# Designing an antibody Fv against an ANTAR domain-containing protein

The target is an ANTAR domain-containing protein from Actinomycetes: MGTSSELNGVLSERHVIAIAVGMLMQRCKLRRIDATRRLTQVATVSKVSMFDAASLLIDTHPRPLRPEYN

The starting Fv, numbered sequentially along its heavy (H:) and light (L:) chains, with target residues left unprefixed: VH: QVQLVQSGAEVKKPGASVKVSCKGSGYTFTDDYMHWVRQAPGQRLEWIGEIDPEDGSTRYNQKFKGRVTLTVDISASTAYMELSSLRSEDTAVYYCARYFLPPGAFDIWGQGTLVTVSS VL: DVVMTQSPLSLPVTPGEPASISCRSSQSLQSLLGNNKLNWYLQKPGQSPQLLIYGAKYQFSGVPDRFSGSGSGTDFTLKISRVEAEDVGVYYCMQDLHLPWTFGQGTKVEIK

Every structure and binding effect here is a computational prediction, with no laboratory measurement behind it.

1. Would L:p.Asn35Gln loosen the binder's hold on the target? Probably not; predicted binding stays about the same. In CDR-L1, asparagine hydrogen-bonds to the target's Ser55 and Asp59. The longer glutamine bonds to Asp52 instead and still rests against Ser55 and Leu56, apparently an even trade. The starting design remains the current lead.

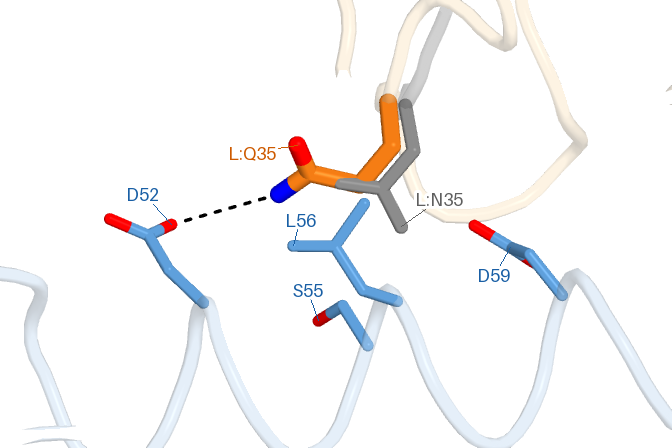
L:p.Asn35Gln, with the old side chain gray, the new one orange, and target residues Asp52, Ser55, Leu56 and Asp59 blue. Throughout, dashed lines are the polar contacts of just the one model drawn; some don't hold up in repeat predictions, and the text doesn't count them.

2. Is L:p.Leu33Arg better, worse or the same as the current lead? About the same in the prediction, so leucine stays. This CDR-L1 residue lies against Ser55, Ile58 and Asp59 on a target helix. Arginine loses Ser55 and keeps the others, but forms no salt bridge with Asp59 despite its opposite charge.

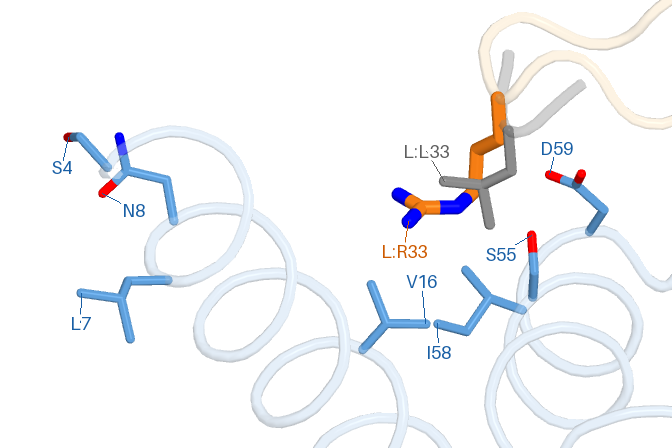
L:p.Leu33Arg among target residues including Ser55, Ile58 and Asp59.

3. Would dropping H:p.Arg59Tyr from the panel mean missing a better binder? No, modelled binding is similar, and it is set aside. The CDR-H2 arginine hydrogen-bonds to His61, whereas tyrosine only grazes Arg63 and Arg66. A new contact between H:Pro103 and Leu56 may offset the lost bond.

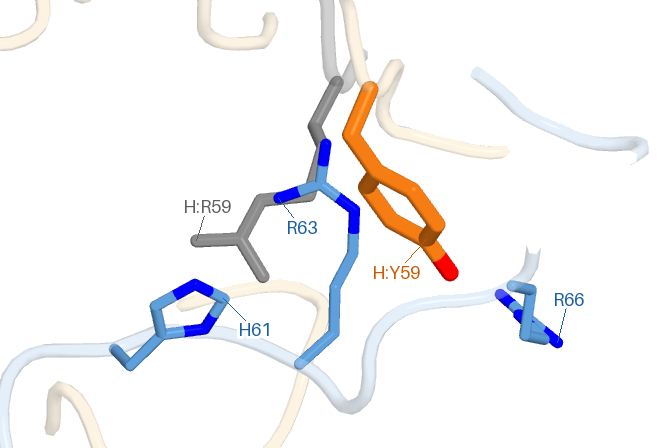
H:p.Arg59Tyr with target His61, Arg63 and Arg66.

4. Is H:p.Pro102Phe likely to compromise the hold? No, the hold is predicted to tighten, and this variant becomes the current lead. The CDR-H3 proline touches Val42 and Leu57; phenylalanine keeps these and also reaches Ser46, Ala53 and Leu56. Its large ring probably fills this mostly hydrophobic patch more completely. Next door, H:Leu101 gains contact with Arg27 and a backbone hydrogen bond to Thr60, although L:Tyr54 loses touch with Leu56.

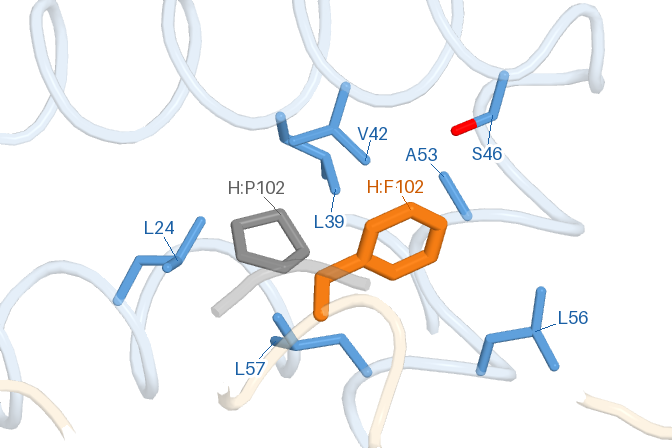
H:p.Pro102Phe among target residues including Val42, Ser46, Ala53, Leu56 and Leu57.

5. How does H:p.Glu54Gln compare with the current lead? It is predicted to bind better and is carried forward. In CDR-H2, glutamate's salt bridge with Lys29 gives way to a glutamine that leans on Arg27 and hydrogen-bonds to its backbone. H:Tyr33 gains a bond to Arg27 too. This network may be worth more than a bridge made by the long, flexible glutamate.

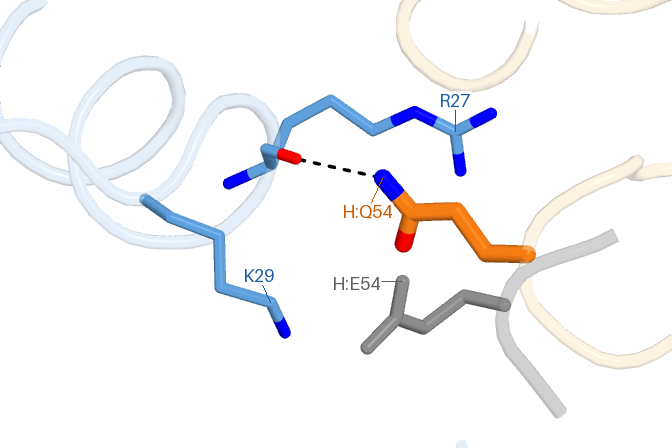
H:p.Glu54Gln beside target Arg27 and Lys29.

6. Would skipping H:p.Asp31Tyr + L:p.Tyr58Arg cost us a better binder? No, predicted binding declines, so the pair is dropped. In CDR-H1, the new tyrosine adds a hydrogen bond to the Cys28 backbone but forfeits aspartate's salt bridge with Arg38. In CDR-L2, arginine keeps the old tyrosine's contact with Val48 but loses Leu56. Either loss could be responsible.

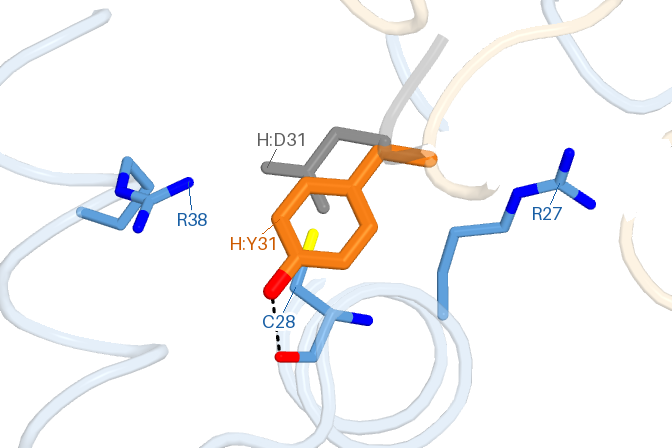
H:p.Asp31Tyr with target Arg27, Cys28 and Arg38.

7. Would H:p.Asp52Leu + H:p.Phe102Asp weaken the grip? Yes, predicted binding is far worse, and the current lead stands. The binder cannot be placed reliably, so its new contacts are unknown. Chemistry suggests problems at both sites: leucine cannot maintain the CDR-H2 salt bridge with Arg27, and aspartate brings a charge to the greasy patch that phenylalanine occupies. Their effects cannot be separated here.

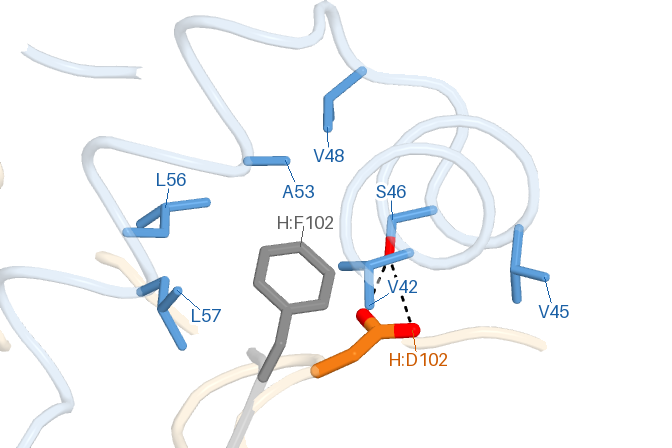
H:p.Phe102Asp with target residues including Val42, Ala53, Leu56 and Leu57.

8. Does H:p.Thr30Arg bind better, worse or the same? Much the same by computation, so it is not kept. The CDR-H1 threonine bonds through its backbone to Arg27. Arginine loses that bond and sits near the likewise positive Lys29. Both changes look unfavorable, so the contacts do not explain the tolerance.

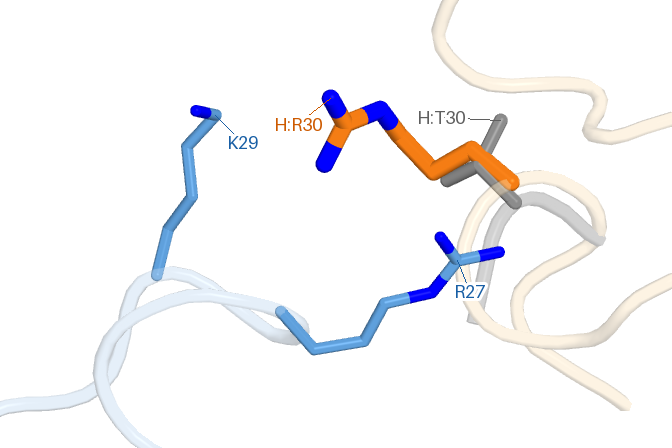
H:p.Thr30Arg near target Arg27 and Lys29.

9. If we pass over H:p.Thr30Ile, do we miss a better binder? No, expected binding is about level, and threonine stays. Isoleucine preserves the backbone bond to Arg27, which needs no side-chain hydroxyl. Elsewhere, Arg63 forms a salt bridge with H:Glu50 but also approaches the positive H:Arg59, effects that may cancel.

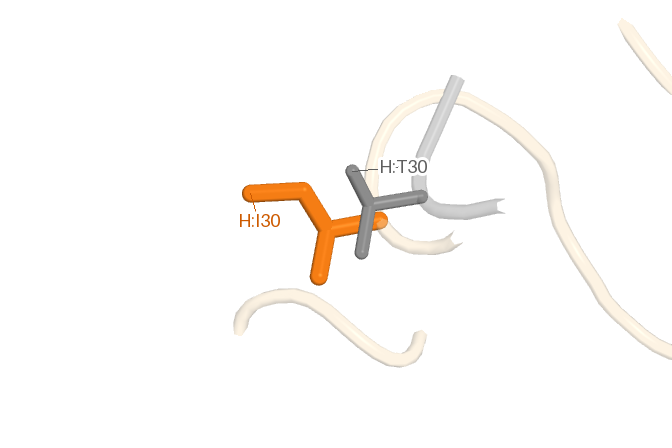
H:p.Thr30Ile, with no target residue near enough to draw.

10. Would L:p.Ser31Thr + L:p.Leu97Phe compromise the hold? Unlikely; the modelled hold strengthens, and both join the current lead. In CDR-L1, threonine retains serine's hydrogen bond to Asp59 and, with its extra methyl group, also presses against that residue. In CDR-L3, phenylalanine reaches Pro62, where leucine makes no lasting target contact. Aromatic rings pair well with proline, but either substitution could supply the gain.

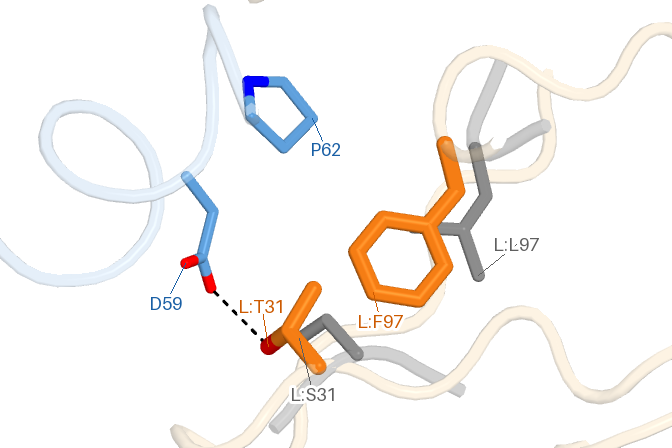
L:p.Ser31Thr + L:p.Leu97Phe with target Asp59 and Pro62.

11. Is L:p.Asn35Asp better than the current lead, worse or equal? Predicted binding is worse, so asparagine stays. Aspartate still hydrogen-bonds to the Ser55 side chain, but loses the bonds to its backbone and to Asp59, and puts a negative charge beside Asp59. Glutamine sheds those bonds without evident cost in variant 1, making repulsion the likelier cause.

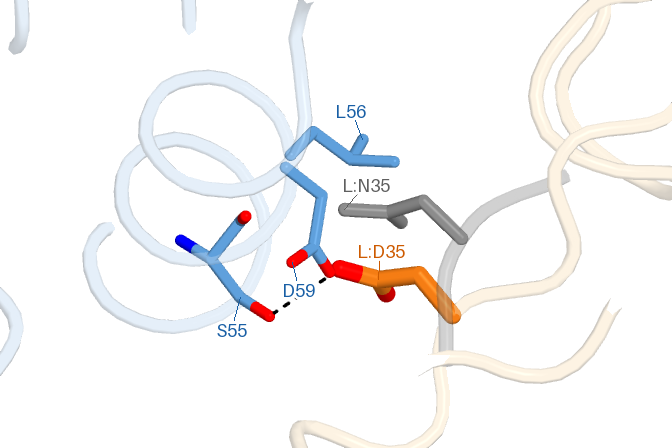
L:p.Asn35Asp beside target Ser55, Leu56 and Asp59.

12. Would leaving out L:p.Lys37Leu mean overlooking a better binder? No, computed binding is comparable, and lysine remains. This CDR-L1 lysine lies against Asp59 and hydrogen-bonds to its backbone. Leucine keeps only the packing, which suggests that neither the bond nor the positive charge is essential.

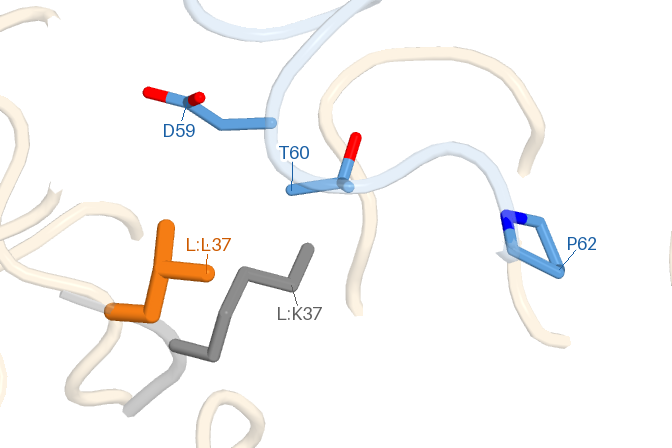
L:p.Lys37Leu with target Asp59, Thr60 and Pro62.

13. Is H:p.Tyr33Trp + L:p.Lys37Tyr likely to loosen the hold? Yes, predicted binding falls sharply, and neither is kept. In CDR-H1, tryptophan still meets Arg27 and His61 but lacks tyrosine's hydrogen bond to Arg27. The new L:Tyr37 keeps the Asp59 contacts and adds packing and a hydrogen bond at Thr60. The lost bond or the added bulk may matter, but the contacts do not explain so large a drop.

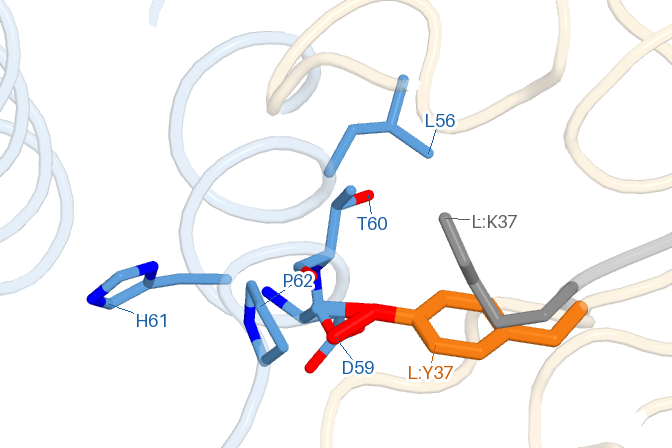
L:p.Lys37Tyr among target residues including Asp59, Thr60 and His61.

14. Where does H:p.Gln54Asp stand against the current lead? Roughly level in predicted binding, so glutamine stays. Aspartate gives up the Arg27 contacts and restores the salt bridge with Lys29. Negative charge alone is therefore unlikely to explain glutamate's poorer showing; perhaps the shorter aspartate sacrifices less flexibility to form the bridge.

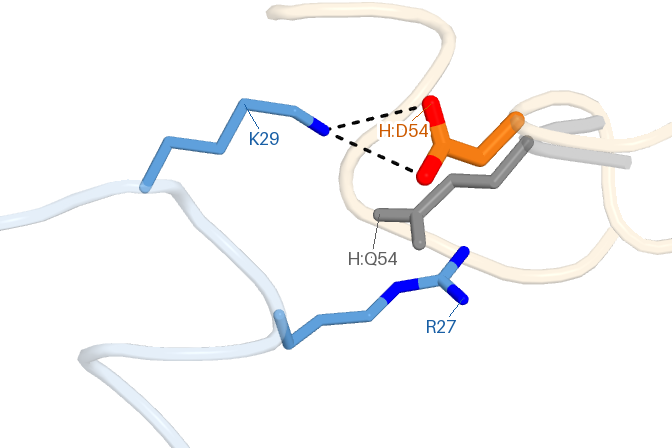
H:p.Gln54Asp beside target Arg27 and Lys29.

15. Would discarding H:p.Leu101Ile throw away a better binder? No, it is expected to bind about as well, and leucine remains. The CDR-H3 leucine nestles against Leu24 and Leu57. Isoleucine, which branches nearer the main chain, loses that packing but makes a backbone hydrogen bond to Thr60, which may compensate.

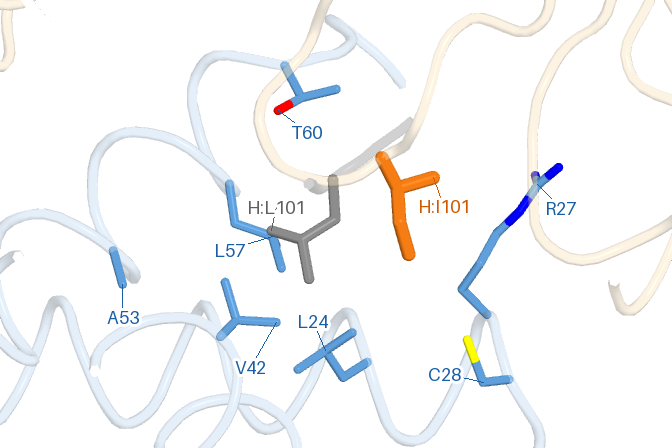
H:p.Leu101Ile among target residues including Leu24, Leu57 and Thr60.

16. Would H:p.Pro103Thr weaken the binder's grip? Probably not; the predicted grip tightens, and the substitution is kept. This CDR-H3 proline has no consistent target contact, and threonine merely brushes Thr60. The gains appear elsewhere: H:Phe102 reaches Leu24 and Arg38, and H:Glu50 meets His61. Removing the rigid proline may let the loop seat its phenylalanine better.

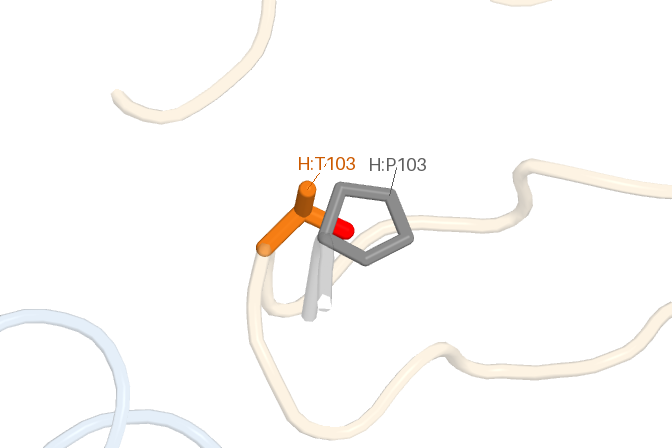
H:p.Pro103Thr, with no target residue close enough to show.

The best design overall combines H:p.Glu54Gln + H:p.Pro102Phe + H:p.Pro103Thr + L:p.Ser31Thr + L:p.Leu97Phe. It is predicted to bind far better than the starting Fv, with a confidently modelled interface.

Its sequence is: VH: QVQLVQSGAEVKKPGASVKVSCKGSGYTFTDDYMHWVRQAPGQRLEWIGEIDPQDGSTRYNQKFKGRVTLTVDISASTAYMELSSLRSEDTAVYYCARYFLFTGAFDIWGQGTLVTVSS VL: DVVMTQSPLSLPVTPGEPASISCRSSQSLQTLLGNNKLNWYLQKPGQSPQLLIYGAKYQFSGVPDRFSGSGSGTDFTLKISRVEAEDVGVYYCMQDFHLPWTFGQGTKVEIK

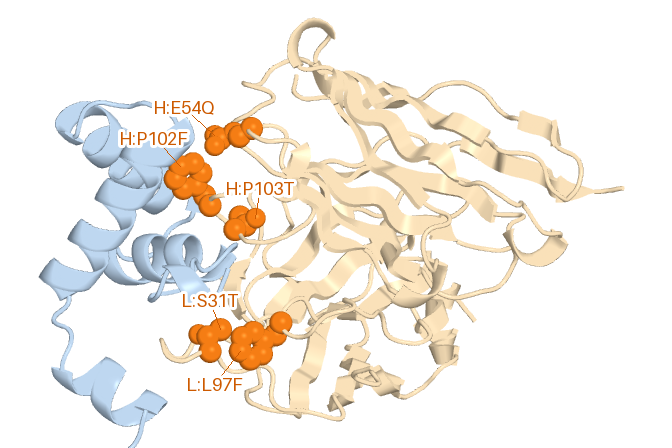
The whole final complex, with the target pale blue, the binder pale orange, and side chains that differ from the start as orange spheres.

So what does this target want from a binder? The predictions favor a large hydrophobic ring at H:102, which in the final model lies against Leu24, Arg38, Leu39, Val42 and Leu57, followed by threonine rather than proline at H:103. The target's Arg27 and Arg38 are met by acidic and polar partners: salt bridges from H:Asp52 and H:Asp31, and hydrogen bonds from H:Tyr33 and H:Gln54. Aspartate serves about equally at H:54.

On the light chain, the predictions favor neutral hydrogen-bonding side chains at L:31 and L:35, near Asp59. L:Thr31 and the aromatic L:Phe97 are supported only as a pair. H:30, H:59, H:101, L:33 and L:37 tolerate the single substitutions tried, without clear benefit.

The clearest thing to avoid is a negative charge at L:35. The paired variants, though they cannot assign blame, also caution against a charge at H:102, removing the acids at H:31 or H:52, replacing L:Tyr58 with arginine, and adding bulk at H:33 and L:37 together.